Interviewer: What is the target, and where does the binder sit on it?

Designer: It is a HAD family hydrolase from Gammaproteobacteria. The binder, a nanobody, lies across a patch of loops and the neighboring helices and strands. The structures and binding effects here are a model's presumably reasonable guesses, not measurements.

Interviewer: The target sequence is: MSYLDDEIIEYFKKNNTEITTLTKIKHDLMVEKMSQSIPFSVTNIAWSLLKNSIYLGIATSKTSMDALVEKIKLTTESDVIIIGDTTDDAYSIGIKHLSPALGIFSTIPQHTYITQESLDWIAGISFEGYIYFSKL

The starting nanobody is: QLQLVESGGGLVQPGGSLRLSCEASGFTLSDFNMGWYRQAPGKQRELVAFISSSDSTRYADSVKGRFTISRDNAKNTVYLQMNSLRPEDTAIYYCAAHRMEDGEPKTYWGKGTPVTVSS

Predicted structure:
């Protein structure tokens, strides 16, 4: 477990926010499903190849982060999965905790993806901070 | 008073080098995750280099192999060595310190130092 995963767990512990780490099996299955269904460039999702992708702005903007949270909440009322390319674990979190969760994940220097098991949609916050959302 | 002050920016020719410094006062840099961001005219502020409190580093693809972030805890200073500079590296460069405070992510920003890469 990296120091990044330790900071995530500590944050949620201090805020009494329920968060679940995916089992290795579920995490691996989710990654496999993503790799089979979503076009990737060398380091990130090839957002320009996703017909329905939209750019929501930059993670250093509160307005852009709020727009991402709102977009996801309009799409689902169920738990979401957060997967990063540098964090060792994948996380499941209730939609009520989405805003504070994305607040901490946006400070992690990685490509962060947010989705659900069904993979009907995917959002991303790139290492540089660019925010995308796409129905799939 | 908590402050981050960047220095070392300036005008440089393509292919040249600059070393940016970010000196902290009022807090201990080793307790923070540190980042260098840049904002070009008409663009949004993007992360280019990161160093954790444990000295792990990561870089944006656009600068990988050319930029190096480092930290000197004795001087309470973070550096960005920028080599093989290109016109597209022209931007204001900002130092940022990241930490969790009172259960919230907190970022402290420097004032920025301008870098211009032009012939």
């Amino acid at each position: 477990m990296s120091y990044l995963d330790d900071e995530i767990i500590e944050y949620f512990k201090k805020n009494n926010t329920e968060i679940t780490t995916l089992t290795k099996i579920k995490h691996d299955l989710m990654v496999e499903k993503m790799s089979q269904s979503i076009p990737f460039s060398v380091t990130n999702i090839a957002w320009s190849l996703l017909k329905n992708s939209i750019y929501l702005g930059i993670a250093t903007s509160k307005t852009s982060m709020d727009a991402l949270v709102e977009k996801i909440k309009l799409t689902t009322e169920s738990d979401v999965i957060i997967i990063g390319d540098t964090t060792d674990d994948a996380y499941s979190i209730g939609i009520k905790h989405l805003s504070p969760a994305l607040g901490i994940f946006s400070t992690i220097p990685q490509h962060t993806y947010i989705t659900q098991e069904s993979l009907d949609w995917i959002a991303g916050i790139s290492f540089e901070g660019y925010i995308y959302f796409s129905k799939l | 008073q908590l402050q981050l002050v960047e220095s070392g920016g300036g005008l440089v020719q393509p292919g040249g080098s600059l070393r940016l410094s970010c000196e902290a006062s009022g807090f201990t840099l080793s307790d923070f995750n540190m980042g260098w961001y840049r904002q070009a005219p008409g663009k949004q502020r993007e992360l280019v280099a990161f160093i954790s409190s444990s000295d792990s580093t990561r870089y944006a693809d656009s600068v990988k192999g050319r930029f190096t972030i480092s930290r000197d805890n004795a001087k309470n200073t973070v550096y960005l060595q920028m080599n093989s500079l290109r016109p597209e590296d022209t931007a204001i460069y900002y130092c940022a310190a990241h930490r969790m405070e009172d259960g919230e992510p907190k970022t402290y920003w420097g004032k920025g130092t301008p870098v211009t890469v032009s012939s």

Numbering runs sequentially along each chain, without an antibody scheme. Take arginine 58 to phenylalanine, in the binder's CDR2. The arginine forms a salt bridge with target Asp85, hydrogen-bonds to Thr86 and the Pro109 backbone, and rests against Phe127. Is this variant predicted to bind worse?

Designer: Yes, far worse. The model cannot place it reliably, so its contacts are unknown. The likely cause is that phenylalanine supplies neither the charge nor the hydrogen bonds.

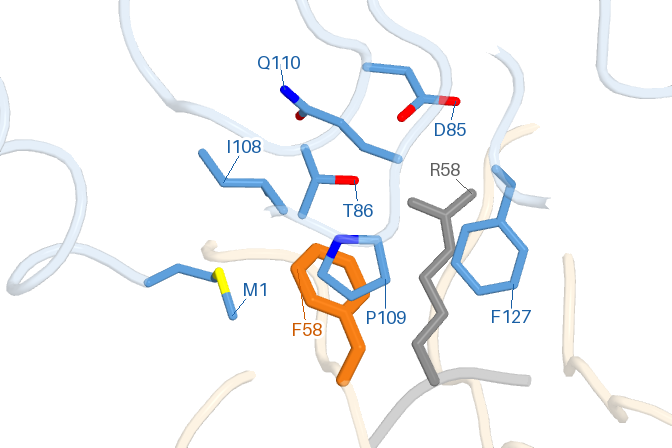
Arginine 58 to phenylalanine, with the old side chain gray, the new one orange, and target residues including Asp85, Thr86, Pro109 and Phe127 blue. These views use one predicted model apiece and draw its polar contacts as dashes; only those that persist from model to model count as bonds in the text.

Interviewer: Binder Ser56, also in CDR2, has no consistent contact with the target. Is serine 56 to tyrosine a gain-of-affinity substitution?

Designer: Yes, predicted affinity improves greatly, and this becomes the best design so far. The tyrosine lies against target Met1 and Pro109. Its large ring probably covers surface that serine is too short to reach.

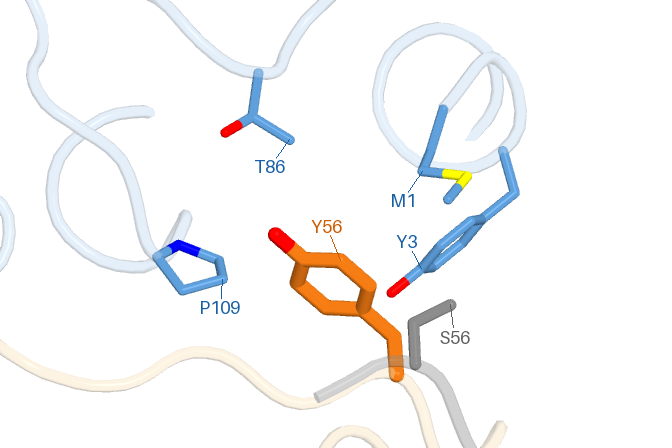
Serine 56 to tyrosine, with target Met1, Tyr3, Thr86 and Pro109.

Interviewer: Tyr59 in CDR2 only grazes target Phe127. Weaker or stronger: the binder with tyrosine 59 to histidine?

Designer: Stronger in the prediction, so the histidine carries forward. It grazes Phe127 just as lightly, and binder Tyr37 loses its contact with target Thr60. The contacts don't explain this gain.

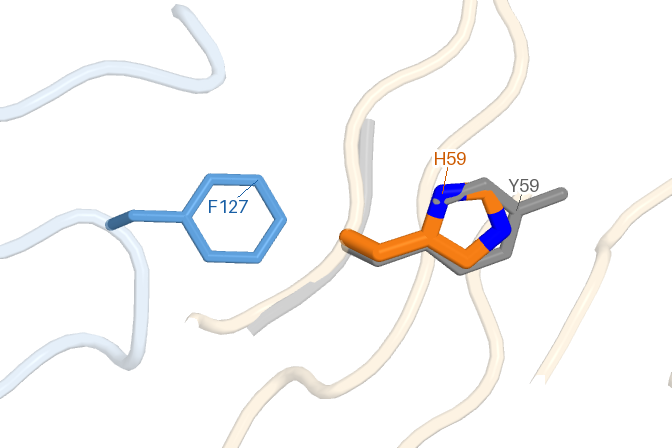
Tyrosine 59 to histidine, with target Phe127.

Interviewer: Binder Arg58 still engages target Asp85, Thr86, Pro109 and Phe127. How does arginine 58 to serine fare against the best design so far?

Designer: It is predicted to fare far worse, and no dependable binding arrangement emerges. Serine can hydrogen-bond, but it is uncharged and presumably too short to reach the arginine's partners.

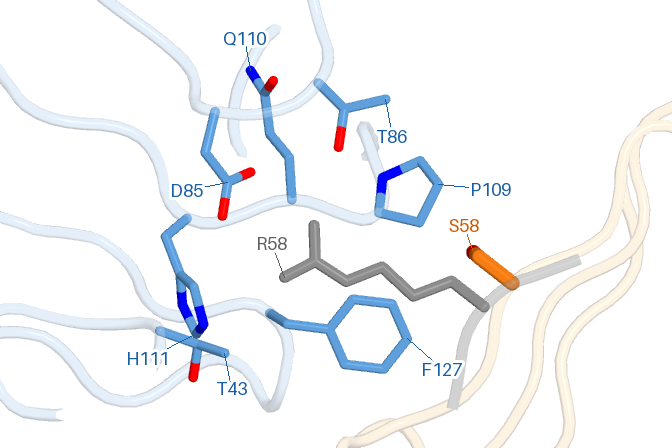
Arginine 58 to serine, with target residues including Asp85, Thr86, Pro109 and Phe127.

Interviewer: In CDR3, the backbone of binder Gly103 hydrogen-bonds to target Tyr11. Which way does affinity move with glycine 103 to tyrosine?

Designer: Computed affinity stays about where it is, so glycine remains. The tyrosine leans on target Lys14, but the bond to Tyr11 goes, as does a contact between binder Tyr56 and target Tyr3. The gain and losses may cancel.

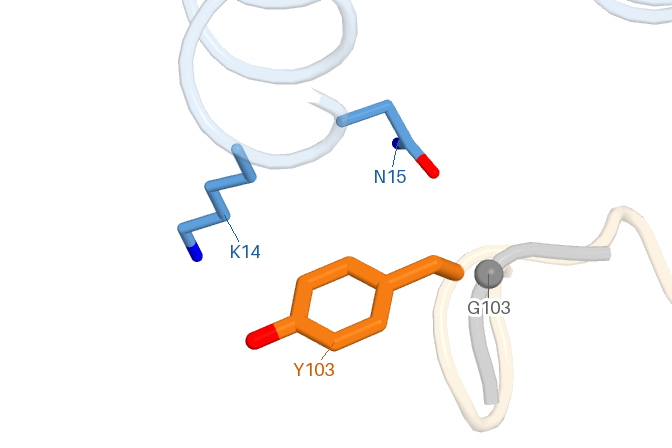
Glycine 103 to tyrosine, with target Lys14 and Asn15.

Interviewer: Ser54 in CDR2 has no regular partner on the target. Pick the word for binding with serine 54 to arginine: stronger or weaker?

Designer: Stronger, as modelled, making this the best design so far. The arginine settles against target Tyr3. Its long chain and flat, charged tip suit an aromatic neighbor, which may account for the gain.

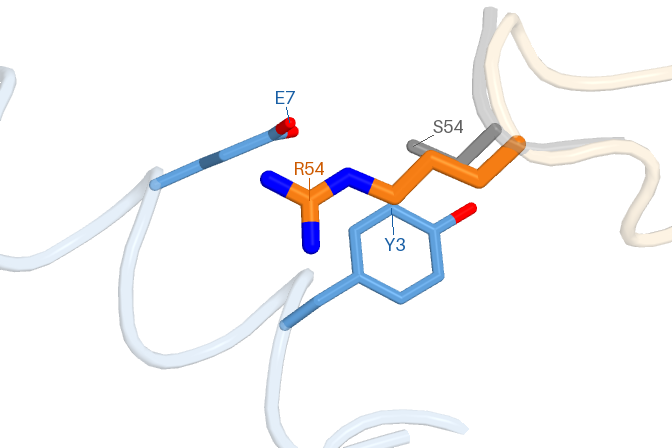
Serine 54 to arginine, with target Tyr3 and Glu7.

Interviewer: Phe50 in CDR2 sits against target Pro109 and Phe127. Is the phenylalanine 50 to alanine variant going to bind worse?

Designer: Yes, it is predicted to. Alanine still touches both, and binder Gln44 gains packing against target Tyr55, but binder Tyr56 and Pro105 lose target Pro109 and Thr107, respectively. A methyl group probably fills this hydrophobic spot less well than a ring.

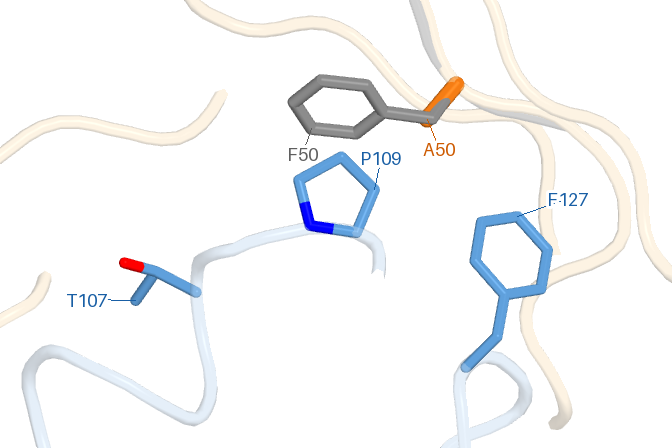
Phenylalanine 50 to alanine, with target Thr107, Pro109 and Phe127.

Interviewer: Binder Tyr56 now touches target Met1, Thr86 and Pro109. Does tyrosine 56 to lysine gain affinity?

Designer: No, it reduces predicted affinity. Lysine gives up those contacts and merely brushes target Tyr3. A flexible, charged chain seems a poor replacement for a broad ring here.

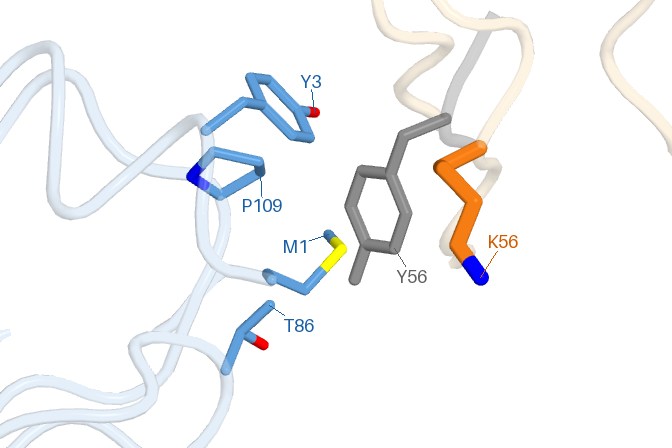
Tyrosine 56 to lysine, with target Met1, Tyr3, Thr86 and Pro109.

Interviewer: Binder Arg54 rests on target Tyr3. Weaker or stronger with arginine 54 to valine?

Designer: Weaker, by prediction. Valine also touches Tyr3, so contact alone doesn't explain the difference. Arginine's reach or charge may matter, particularly with target Glu7 nearby.

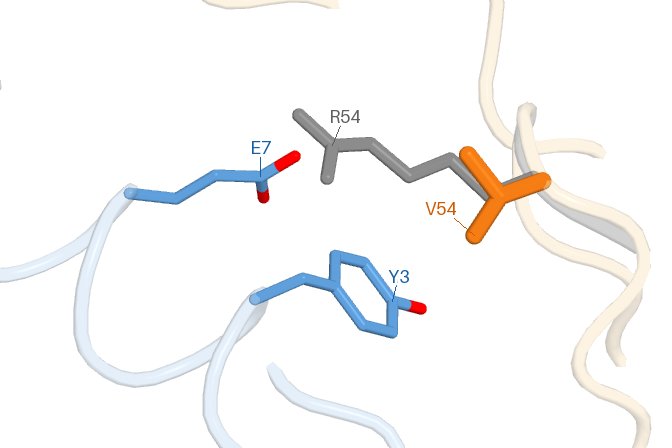
Arginine 54 to valine, with target Tyr3 and Glu7.

Interviewer: Pro105 in CDR3 lies against target Thr107. How does proline 105 to leucine compare with the best design so far?

Designer: It fares worse in the model. Leucine keeps the Thr107 contact, but the backbone of binder Gly103 loses its hydrogen bond to target Tyr11. Proline's rigidity may help hold the loop in a useful shape.

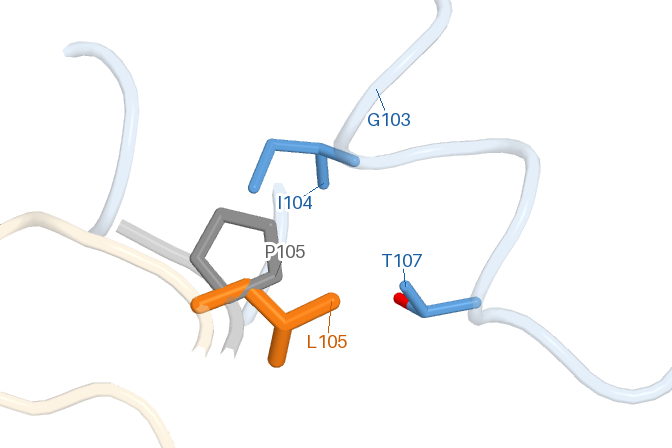
Proline 105 to leucine, with target Gly103, Ile104 and Thr107.

Interviewer: Back to binder Tyr56, against target Met1, Thr86 and Pro109. Which direction does affinity take with tyrosine 56 to asparagine?

Designer: Downward, in the prediction. Asparagine keeps only Met1, and the bond from binder Gly103 to target Tyr11 disappears. Since serine and lysine also trail tyrosine, the ring's broad surface is probably what counts.

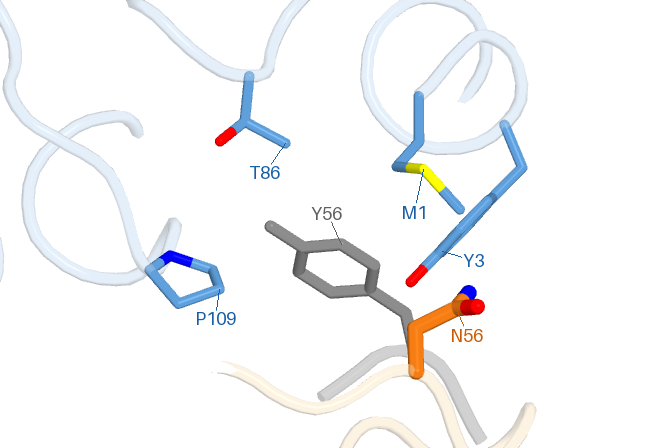
Tyrosine 56 to asparagine, with target Met1, Tyr3, Thr86 and Pro109.

Interviewer: His98 in CDR3 makes no lasting target contact. Which word fits binding with histidine 98 to arginine, stronger or weaker?

Designer: Stronger, as computed, and this is now the best design so far. Arginine hydrogen-bonds to target Ser106, plausibly thanks to its longer reach. Binder Tyr37, Ser52 and Pro105 gain contacts with target Thr60, Tyr3 and Gly103, respectively. Meanwhile, binder Gln44 leaves target Ile58, and binder Tyr56 leaves target Met1 and Thr86. The new bond may therefore be only part of the reason.

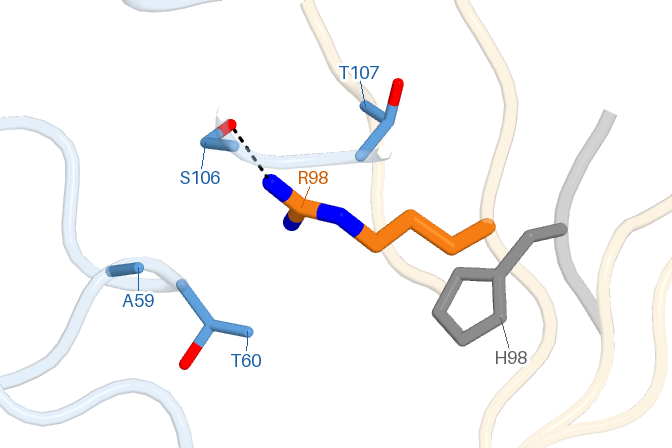
Histidine 98 to arginine, with target Ala59, Thr60, Ser106 and Thr107.

Interviewer: Binder Arg58 retains its links to target Asp85, Thr86, Pro109 and Phe127. Will arginine 58 to lysine make binding worse?

Designer: No, predicted binding is about equal, and arginine stays. Lysine reproduces the salt bridge and hydrogen bonds while lying against Pro109 and Phe127. This suggests that the site accepts either long, positively charged side chain.

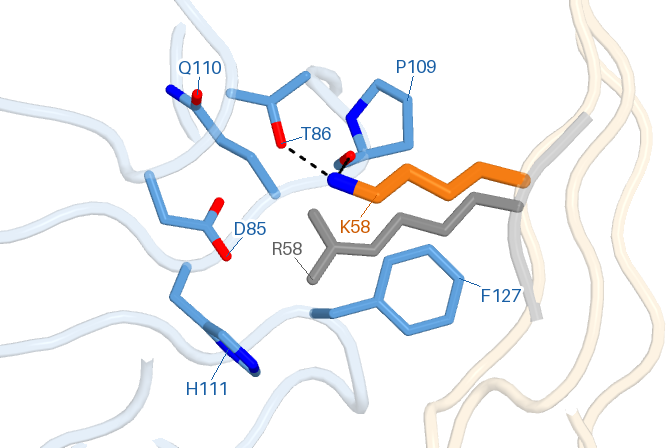
Arginine 58 to lysine, with target residues including Asp85, Thr86, Pro109 and Phe127.

Interviewer: From that same arginine, with the same partners, is arginine 58 to isoleucine a gain-of-affinity substitution?

Designer: No, predicted affinity falls sharply. Isoleucine touches target Pro109 and Phe127 but makes none of the polar bonds. Binder Phe50, Tyr56 and Ala60 also lose target Phe127, Pro109 and Glu128, respectively. Apparently neither hydrophobic contact nor a new salt bridge from binder Arg54 to target Glu7 can replace the network around Asp85.

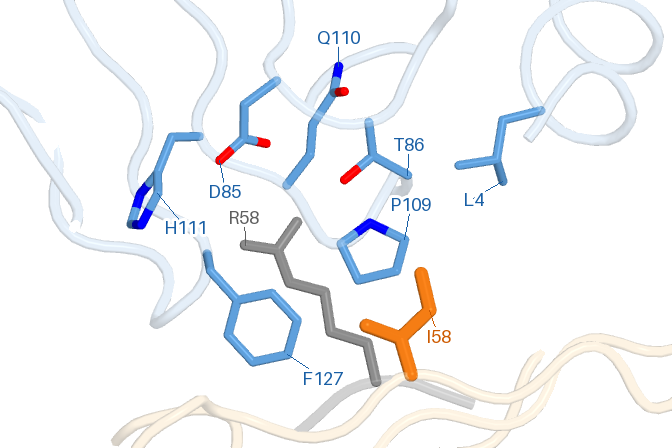
Arginine 58 to isoleucine, with target residues including Asp85, Thr86, Pro109 and Phe127.

Interviewer: Binder His59 just skims target Phe127. How does histidine 59 to methionine fare?

Designer: About equally in the prediction, so histidine stays. Methionine skims Phe127 too. Such faint contact leaves it unclear why these two are comparable when tyrosine trails histidine.

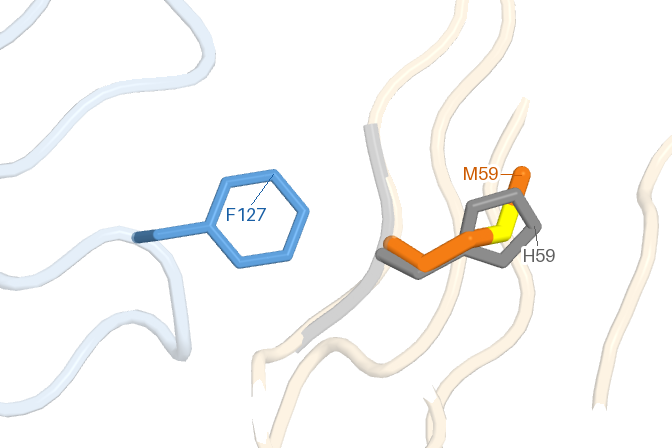
Histidine 59 to methionine, with target Phe127.

Interviewer: Binder Phe50 still meets target Pro109 and Phe127. Where does affinity go with phenylalanine 50 to tyrosine?

Designer: Modelled affinity more or less stays put, and phenylalanine is kept. Tyrosine meets the same residues. Taken with the alanine variant, that suggests the ring does the work and the hydroxyl is simply tolerated.

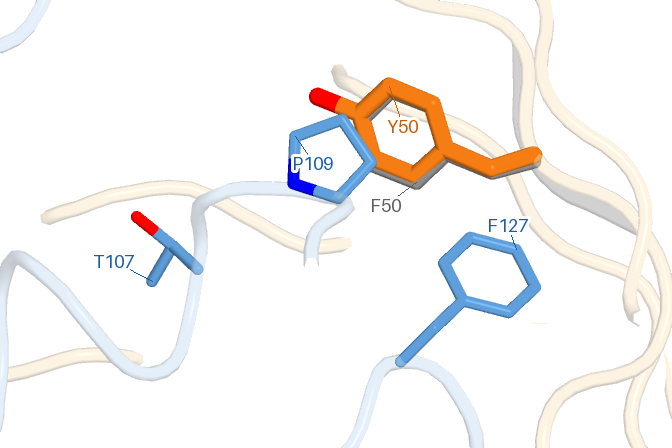
Phenylalanine 50 to tyrosine, with target Thr107, Pro109 and Phe127.

Interviewer: Thr28 in CDR1 has no stable contact with the target. Stronger or weaker with threonine 28 to serine?

Designer: Neither; predicted binding is about equal, and threonine remains. Serine is also away from the target, which probably explains the indifference. A salt bridge appears between binder Arg54 and target Glu7, with no evident benefit.

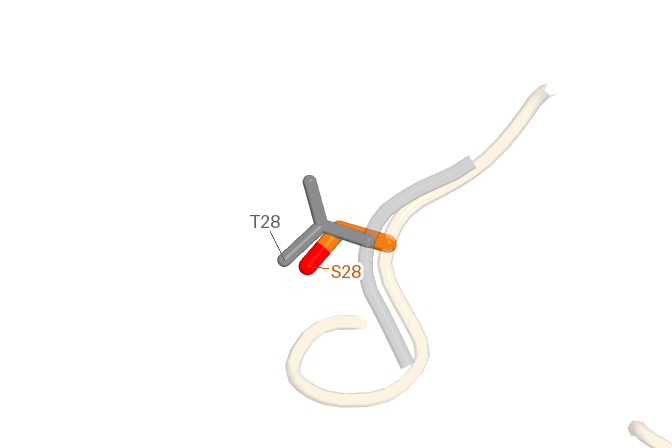
Threonine 28 to serine, with no target residue close enough to draw.

Interviewer: Met34 in CDR1 likewise lacks a target partner. Is the methionine 34 to valine variant expected to bind worse?

Designer: No, about equally, by prediction, so methionine stays. Valine doesn't engage the target either, and this exchange of hydrophobic side chains seems to leave the interface undisturbed.

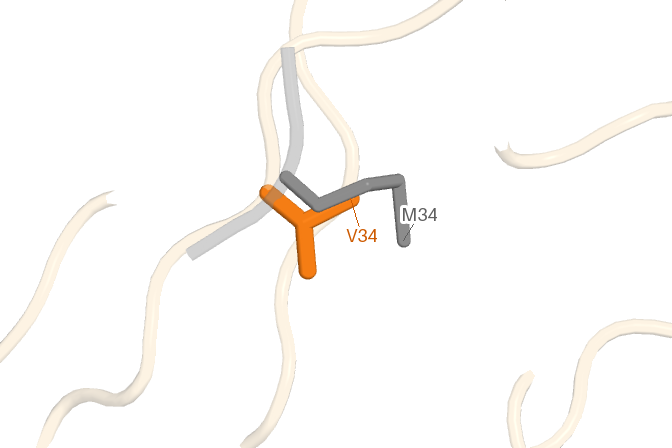
Methionine 34 to valine, with no target residue near enough to show.

Interviewer: Which design comes out best overall?

Designer: The one combining serine 54 to arginine, serine 56 to tyrosine, tyrosine 59 to histidine and histidine 98 to arginine. It is predicted to bind far better than the start, and its interface is modelled with confidence.

Its sequence is: QLQLVESGGGLVQPGGSLRLSCEASGFTLSDFNMGWYRQAPGKQRELVAFISSRDYTRHADSVKGRFTISRDNAKNTVYLQMNSLRPEDTAIYYCAARRMEDGEPKTYWGKGTPVTVSS

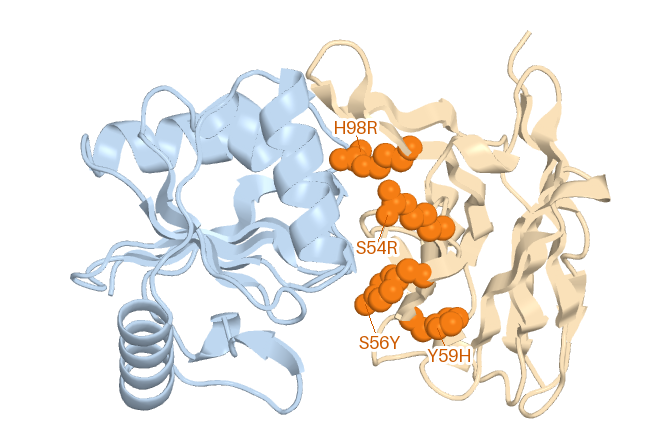
The whole final complex, with the target pale blue, the binder pale orange and the side chains that differ from the start as orange spheres.

Interviewer: What does this target want from a binder?

Designer: Above all, the predictions favor arginine or lysine at binder position 58, facing target Asp85, Thr86 and the Pro109 backbone. Around it they favor aromatic rings: phenylalanine or tyrosine at 50, against target Pro109 and Phe127, and tyrosine at 56, which ends up against target Tyr3, Leu4 and Pro109. They also favor arginine at 54 beside target Tyr3, arginine at 98 reaching target Ser106, and proline at 105. Histidine or methionine serves at 59, for unclear reasons.

The modelled interface also includes binder Glu46, Leu47 and Asp61 meeting target Tyr130, Glu128 and Thr43, respectively, and binder Met100 against target Tyr11 and Ile104, though no variant tests these positions.

The predictions argue most strongly against an uncharged residue at 58. They also disfavor losing the ring at 50 or 56, a short side chain at 54, and leucine in place of the proline at 105.